Designing a minibinder against a Paracoccaceae arginine transporter

The target is an arginine transporter from Paracoccaceae, or possibly one domain of it.

Target sequence: MKTIFPRAALTAGFVAATCLTFAGAFPAQAGPVSQACLGSSKGAGQTRLCGCIQQVADMTMNRSDQRLAAKIFQEPDRAQEVKMSKRPRDDAFWERYTSFGNAAQAMCS

Starting minibinder: MLEKFKELIEKHEIKDPEKIEMFLKLAEVLLKKAVKVEYNPQNDFFVFEDEKGHRFLIIFNDKGVALAYSREELEELLQ

Folding the sequences together gives this model.
Amino acid sequence: MKTIFPRAALTAGFVAATCLTFAGAFPAQAGPVSQACLGSSKGAGQTRLCGCIQQVADMTMNRSDQRLAAKIFQEPDRAQEVKMSKRPRDDAFWERYTSFGNAAQAMCS
Amino acid sequence: MLEKFKELIEKHEIKDPEKIEMFLKLAEVLLKKAVKVEYNPQNDFFVFEDEKGHRFLIIFNDKGVALAYSREELEELLQ
């Protein structure tokens, strides 16, 4: 059992990336979705919840999608505007946002 | 359920043999230890929940296959 998951390849990869990421990245824990989540009244102090939600956002949405999703966290009425929008890019976003929401609800709630 | 994983690997054209082996073995462990499994066919994701309530998300999309988890929970699951 140990040989599969304590495999040096998995752990070695994280170490190198971690060092380089600290040198050049904005804090990953401060991704746009997690920041909006932590800034909300229900997400305040919920570091584990907001971190989980950010992980799912990273798997389902690109950076531009995540900025729009963060605005929806801050202004929930905006979700209705995007859902009802006839712009093609808003329809494409809504499909990815719905996938994000379904996965986040299943994973993080 | 393991057959569904193999179908999704082919559908999303995941061809790296080491990645395939890793995700199939991971899927086997999760299926053995999970008390609840949720599969979403519209978005091609699975959520596994163990007896302690730890959750593991595996999702297939145009970025490939990805796993979301807590490091501590995954290490505990595999020991």
């Amino acid at each position: 059992m140990k040989t599969i998951f304590p495999r040096a390849a998995l752990t070695a990869g994280f170490v190198a990336a971690t060092c380089l990421t600290f040198a050049g990245a904005f804090p990953a824990q401060a991704g746009p979705v997690s920041q909006a989540c932590l800034g909300s009244s229900k997400g305040a102090g919920q570091t584990r919840l907001c971190g989980c939600i950010q992980q799912v956002a990273d798997m389902t949405m690109n950076r531009s999608d995540q900025r729009l999703a963060a605005k929806i966290f801050q202004e929930p009425d905006r979700a209705q505007e995007v859902k009802m929008s006839k712009r093609p890019r808003d329809d494409a976003f809504w499909e990815r946002y719905t996938s994000f929401g379904n996965a986040a609800q299943a994973m993080c709630s | 359920m393991l057959e569904k994983f193999k179908e999704l690997i082919e559908k999303h054209e995941i061809k790296d043999p080491e990645k395939i082996e890793m995700f199939l073995k991971l899927a086997e462990v999760l299926l053995k230890k999970a008390v609840k499994v949720e599969y979403n066919p519209q978005n091609d994701f699975f959520v596994f929940e163990d007896e302690k309530g730890h959750r593991f998300l595996i999702i297939f999309n145009d970025k490939g296959v990805a796993l979301a988890y807590s490091r501590e929970e995954l290490e505990e699951l595999l020991q």

All structures here, and all verdicts on whether binding rises, falls or holds steady, are computed rather than measured.

The binder's Phe45, on its second strand, rests against the target's Asn102, Ala103 and Ala106. What would you predict for target engagement after Phe45→Val? Probably much weaker engagement. The variant has no reliable modelled position on the target. Alanines leave a helix surface open to a broad ring, and valine is likely too short to cover it.

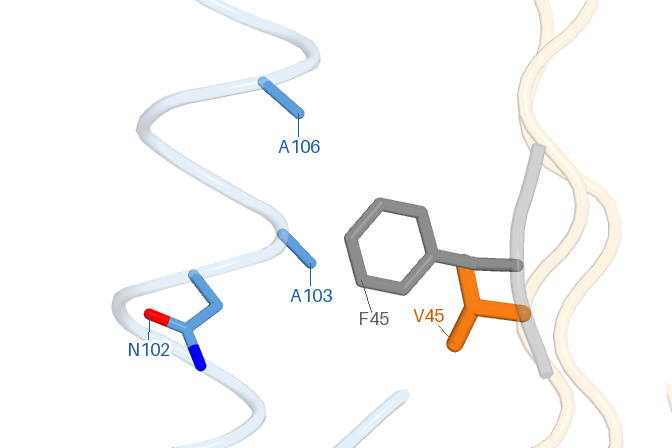
Phe45→Val, with the old side chain in gray, the new one in orange, and target residues Asn102, Ala103 and Ala106 in blue. Throughout, dashed lines are the polar contacts of just the one model drawn; the text goes by what most predictions agree on, which may be fewer bonds.

On the third strand, the binder's Ile59 lies against the target's Met59. Before Ile59→Arg goes on an order sheet, does it hurt binding? Yes, predicted binding suffers badly, and no convincing complex emerges. Isoleucine and methionine make a natural nonpolar pair, which a long, charged arginine probably disrupts.

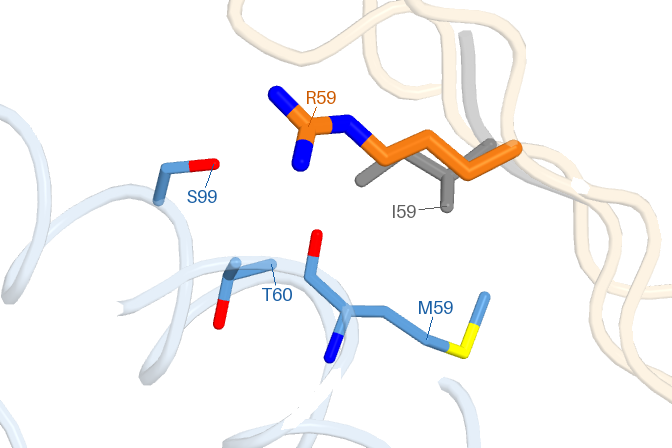
Ile59→Arg, overlaid on the earlier design's pose, with target residues Met59, Thr60 and Ser99.

The binder's Arg55, also on the third strand, hydrogen bonds to the backbone of target Ala106 and Ser109 and leans on target Met107. How does Arg55→Tyr fare compared with the running best? It is predicted to fare far worse, with no clear placement on the target. Arginine can donate several hydrogen bonds from the end of a flexible chain, an arrangement that a rigid ring with one hydroxyl is unlikely to reproduce.

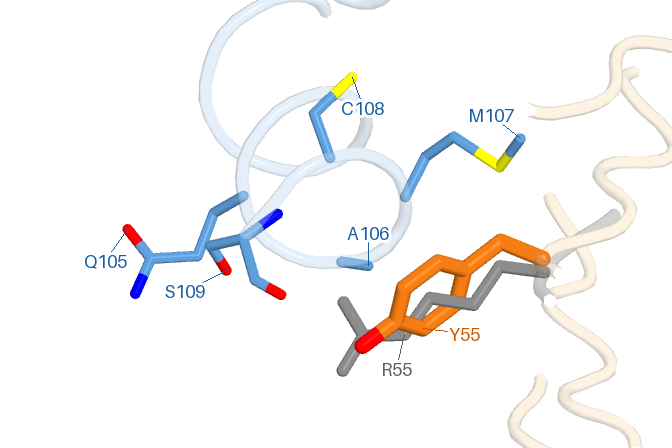
Arg55→Tyr, overlaid on the earlier design's pose, with target residues Gln105 through Ser109.

Asn43, in a binder loop, touches target Ser99 and hydrogen bonds to target Asn102. Is Asn43→Met worth making? Probably not, since binding is predicted to fall. The bound arrangement becomes uncertain. Methionine offers more nonpolar surface but lacks the amide, so the lost hydrogen bond is a plausible cause.

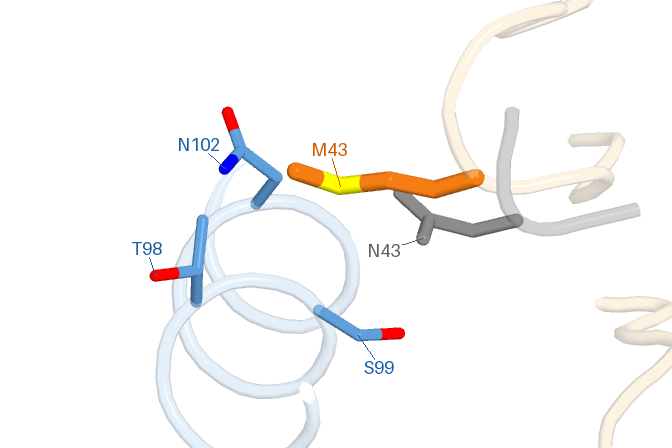
Asn43→Met beside target residues Thr98, Ser99 and Asn102.

Does Phe45→Met, which replaces the binder ring lying across target Asn102, Ala103 and Ala106, make this a weaker binder? Yes, it is predicted to be weaker, and it cannot be placed with confidence. The setback is smaller than with valine. This suggests that a longer nonpolar chain fills some of the space, while the flat ring fits better than either.

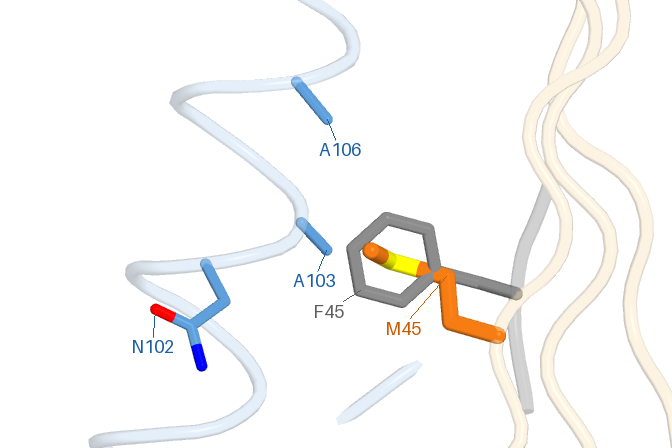
Phe45→Met beside target residues Asn102, Ala103 and Ala106.

Asn43→Thr puts a different polar residue where the binder meets target Ser99 and Asn102. Does this variant hold onto the target as well as before? No, its predicted hold is much poorer, and no dependable binding geometry appears. Taken with the methionine result, this implies that neither bulk nor polarity alone is enough, and that the reach and shape of asparagine's amide matter.

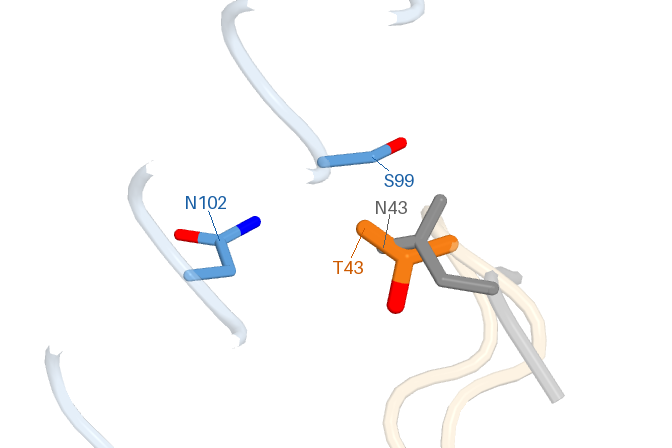
Asn43→Thr beside target residues Ser99 and Asn102.

What happens to target engagement when Ile59→Tyr replaces the binder's contact with target Met59 by an aromatic side chain? Engagement is expected to be much weaker, and the variant's position is unresolved. Because uncharged tyrosine does poorly too, charge is unlikely to be the whole explanation for the arginine result. Both residues may simply be too large and too polar at the tip for this spot.

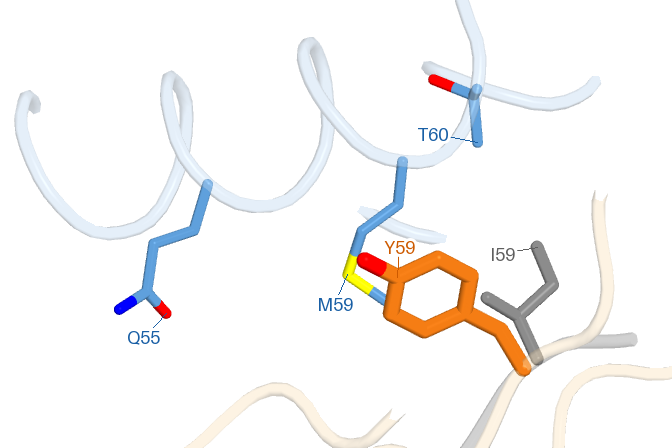
Ile59→Tyr, overlaid on the earlier design's pose, with target residues Gln55, Met59 and Thr60.

The binder's Ala68, on the fourth strand, also touches target Met59. Would ordering Ala68→Ile cost any binding? No, it is predicted to be essentially neutral, and the running best keeps alanine. Ile68 reaches target Gln55, Val56 and Met59, and the binder shifts, its Lys63 gaining a hydrogen bond to the backbone of target Met61. Meanwhile binder Leu57 and Ile59 both lose touch with target Met59, so the gains and losses seem to cancel.

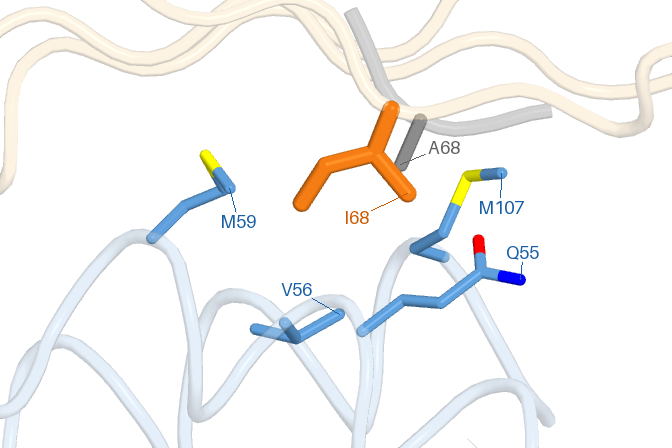
Ala68→Ile among target residues Gln55, Val56, Met59 and Met107.

Arg55→Trp replaces the binder side chain that contacts target Met107 and bonds to the backbone of target Ala106 and Ser109. How does it compare with the running best? It fares far worse in the prediction, which yields no trustworthy complex. As with tyrosine, aromatic surface apparently cannot make up for arginine's flexible reach and hydrogen bonding.

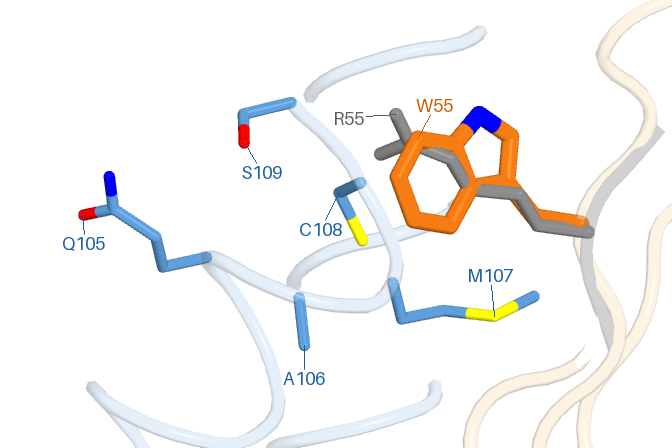
Arg55→Trp, overlaid on the earlier design's pose, with target residues Gln105 through Ser109.

Tyr69, in the loop after the binder's fourth strand, uses its backbone to hydrogen bond to target Gln55. Is Tyr69→His worth a try? Probably, yes. A gain in binding is predicted, and this variant becomes the running best. His69 keeps the same backbone bond, while the binder shifts and its Glu73 loses a salt bridge to target Arg48. These contacts do not explain the improvement.

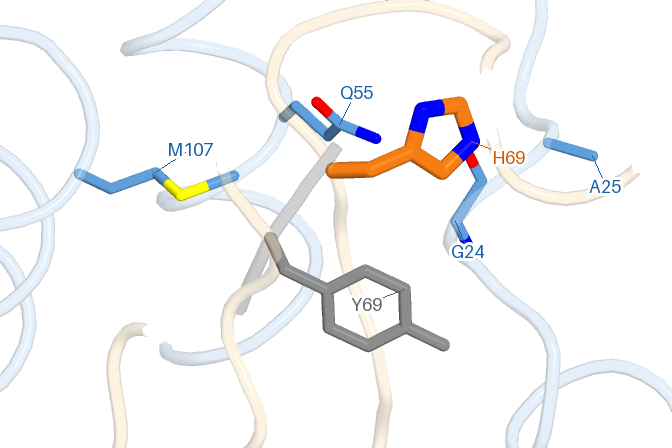
Tyr69→His with target residues Gly24, Ala25, Gln55 and Met107.

With His69 carried forward, the binder's Leu67, on the fourth strand, only grazes target Met59. Does Leu67→Lys weaken binding? Yes, modelled binding is weaker. Lys67 merely brushes target Gln55, but the binder moves: its Lys63 loses a hydrogen bond to the backbone of target Asp58, and its Ala68 parts from target Gln55 and Met59. Leucine may help hold the strand in position despite making little contact itself.

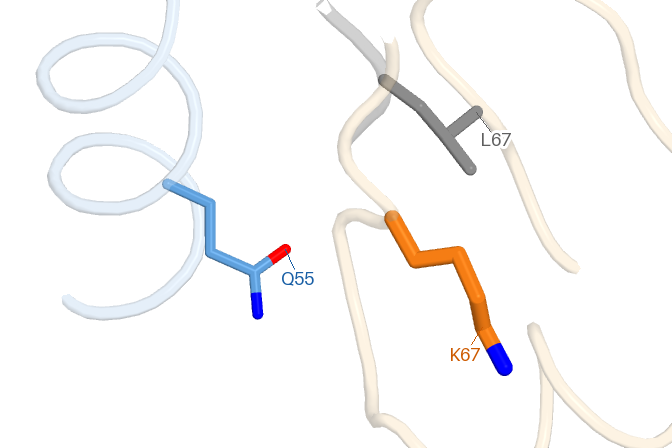
Leu67→Lys near target Gln55, with the old binder overlaid on the new pose.

The binder's loop residue Ser70 makes no consistent contact with the target. Does the Ser70→Ile variant hold on as well as the running best? No, it is predicted to hold on far less well, and where it would sit is unclear. No lost serine contact accounts for this. Isoleucine branches close to the backbone, which might crowd the loop or alter its shape.

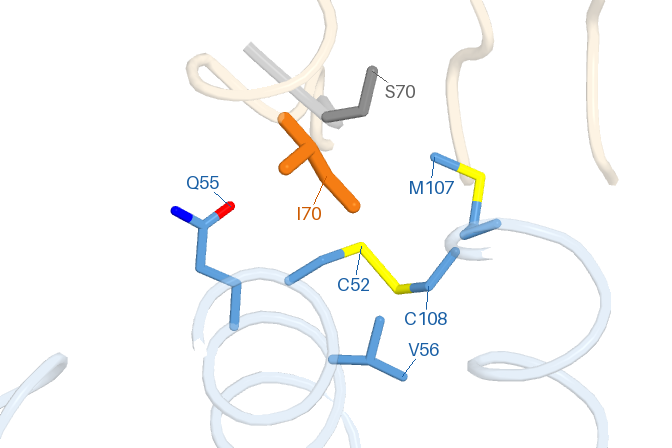
Ser70→Ile with target residues Cys52, Gln55, Val56, Met107 and Cys108.

Leu74, in the binder's third helix, likewise has no regular partner on the target. What consequence would you expect from Leu74→Met? Much weaker engagement is predicted, with no well-defined complex. The interface contacts offer no explanation. One possibility is that leucine supports the binder's own packing, where even a conservative substitution can be disruptive.

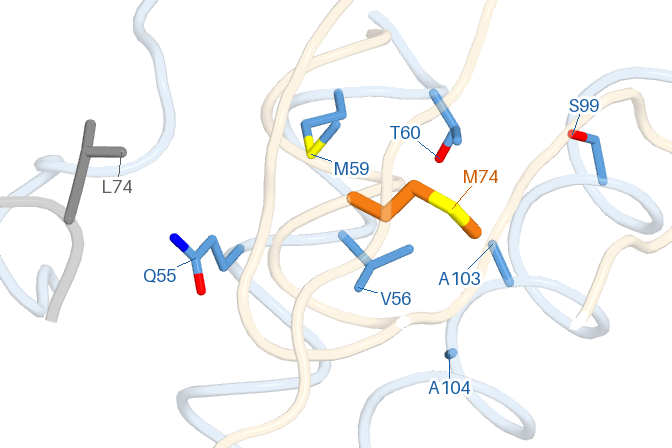
Leu74→Met, overlaid on the earlier design's pose, with target residues including Val56, Met59 and Ala103.

Ser70→Phe places a ring at a binder loop position where serine has no lasting target contact. If it goes on the order sheet, does binding suffer? No, it is predicted to help greatly, and Phe70 joins His69 in the running best. The ring settles against target Arg48, Cys52 and Met107. Binder Glu73 regains its salt bridge to target Arg48, although binder Leu57 loses contact with target Val56 and Met59. Aromatic rings pair well with arginine and sulfur-containing side chains, and phenylalanine probably reaches this patch without isoleucine's crowding near the backbone.

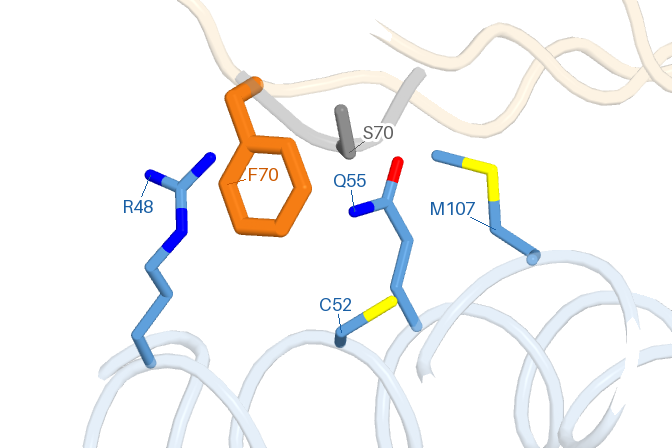
Ser70→Phe with target residues Arg48, Cys52, Gln55 and Met107.

In this running best, Val47 on the binder's second strand sits against target Ala106. How does Val47→Tyr fare by comparison? Far worse, according to the prediction, which finds no secure placement for it. Valine lies near Phe45 on the same face of the strand, and a much larger side chain may keep that face from approaching the target helix.

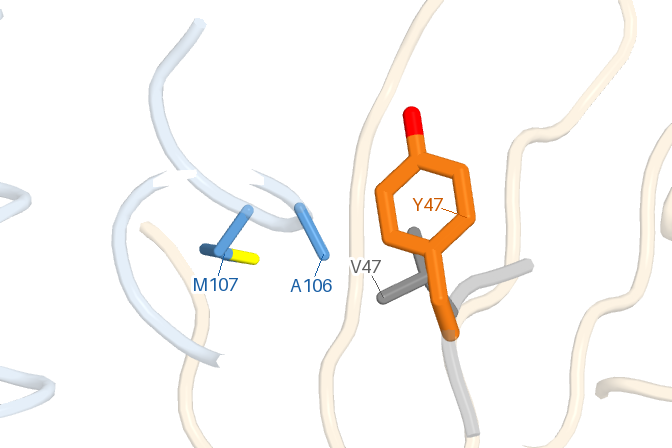
Val47→Tyr beside target residues Ala106 and Met107.

The binder's Arg55 now bonds to the backbone of target Ala106 and touches target Met107. Is Arg55→Tyr worth making with His69 and Phe70 in place? Probably not, as binding is predicted to fall sharply. Once again the complex is poorly defined. The improved loop does not appear to relieve the need for arginine here.

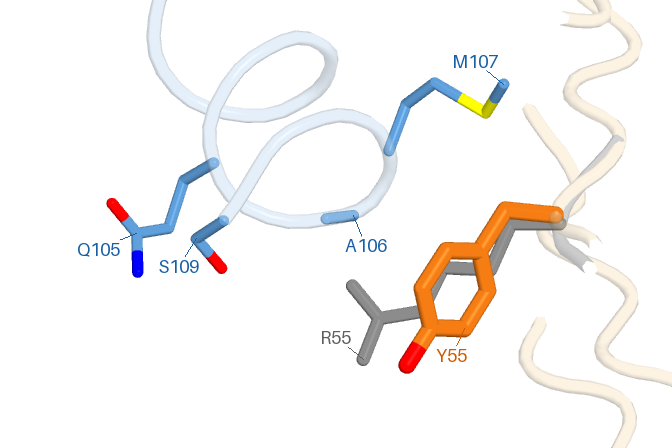
Arg55→Tyr, overlaid on the earlier design's pose, with target residues Gln105, Ala106, Met107 and Ser109.

The binder's Phe70 lies against target Arg48, Cys52 and Met107. Does Phe70→Asp make a weaker binder? Yes, one predicted to be much weaker, so phenylalanine stays. Asp70 forms a salt bridge with target Arg48, and the binder shifts, its Leu57 returning to target Val56 and Met59. A charge pair that competes with water is probably worth less here than a ring covering the wider patch.

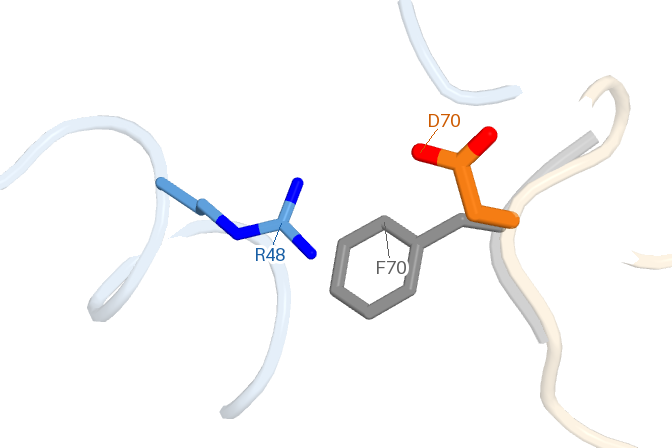
Phe70→Asp near target Arg48, with the old binder overlaid on the new pose.

The best design overall carries Tyr69→His + Ser70→Phe and is predicted to bind far better than the starting design, with a confidently modelled interface.

Final sequence: MLEKFKELIEKHEIKDPEKIEMFLKLAEVLLKKAVKVEYNPQNDFFVFEDEKGHRFLIIFNDKGVALAHFREELEELLQ

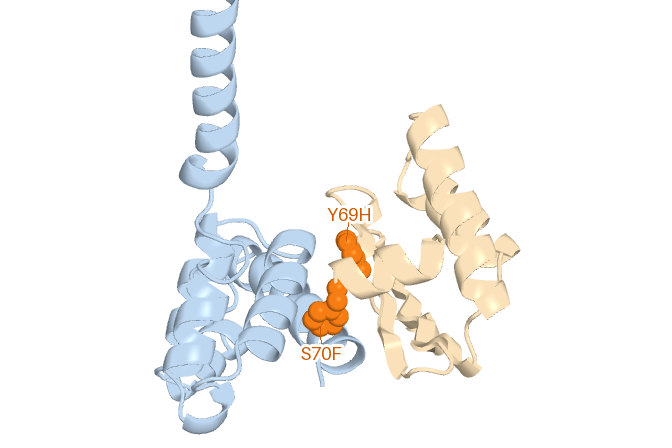
The final complex, with the target in pale blue, the binder in pale orange, and the side chains from Tyr69→His + Ser70→Phe as orange spheres.

Against this target, the predictions favor closely fitted nonpolar side chains on the binder's strands. Phe45 covers target Asn102, Ala103 and Ala106, compact Val47 meets target Ala106, and Leu57 touches target Ala103 and Met107. Binder Ile59, Lys63, Ala66 and Ala68 gather around target Met59, with isoleucine tolerated at 68 for no gain. In the following binder loop, the predictions favor histidine over tyrosine at 69, for unclear reasons, and especially phenylalanine at 70, reaching target Arg48, Cys52 and Met107.

Among the polar contacts, they favor keeping the amide of binder Asn43 for target Asn102 and the long hydrogen bond donor Arg55 for the backbone of target Ala106. The final model also links binder Asn61 to the backbone of target Met59, the backbone of binder His69 to target Gln55, and binder Glu73 to target Arg48, though no trial isolates the value of these links.

The predictions argue against aromatic replacements at binder positions 47, 55 and 59, arginine at 59, valine or methionine at 45, methionine or threonine at 43, and isoleucine or aspartate at 70. They also favor retaining binder Leu67 and Leu74, even though these residues make little or no direct contact with the target.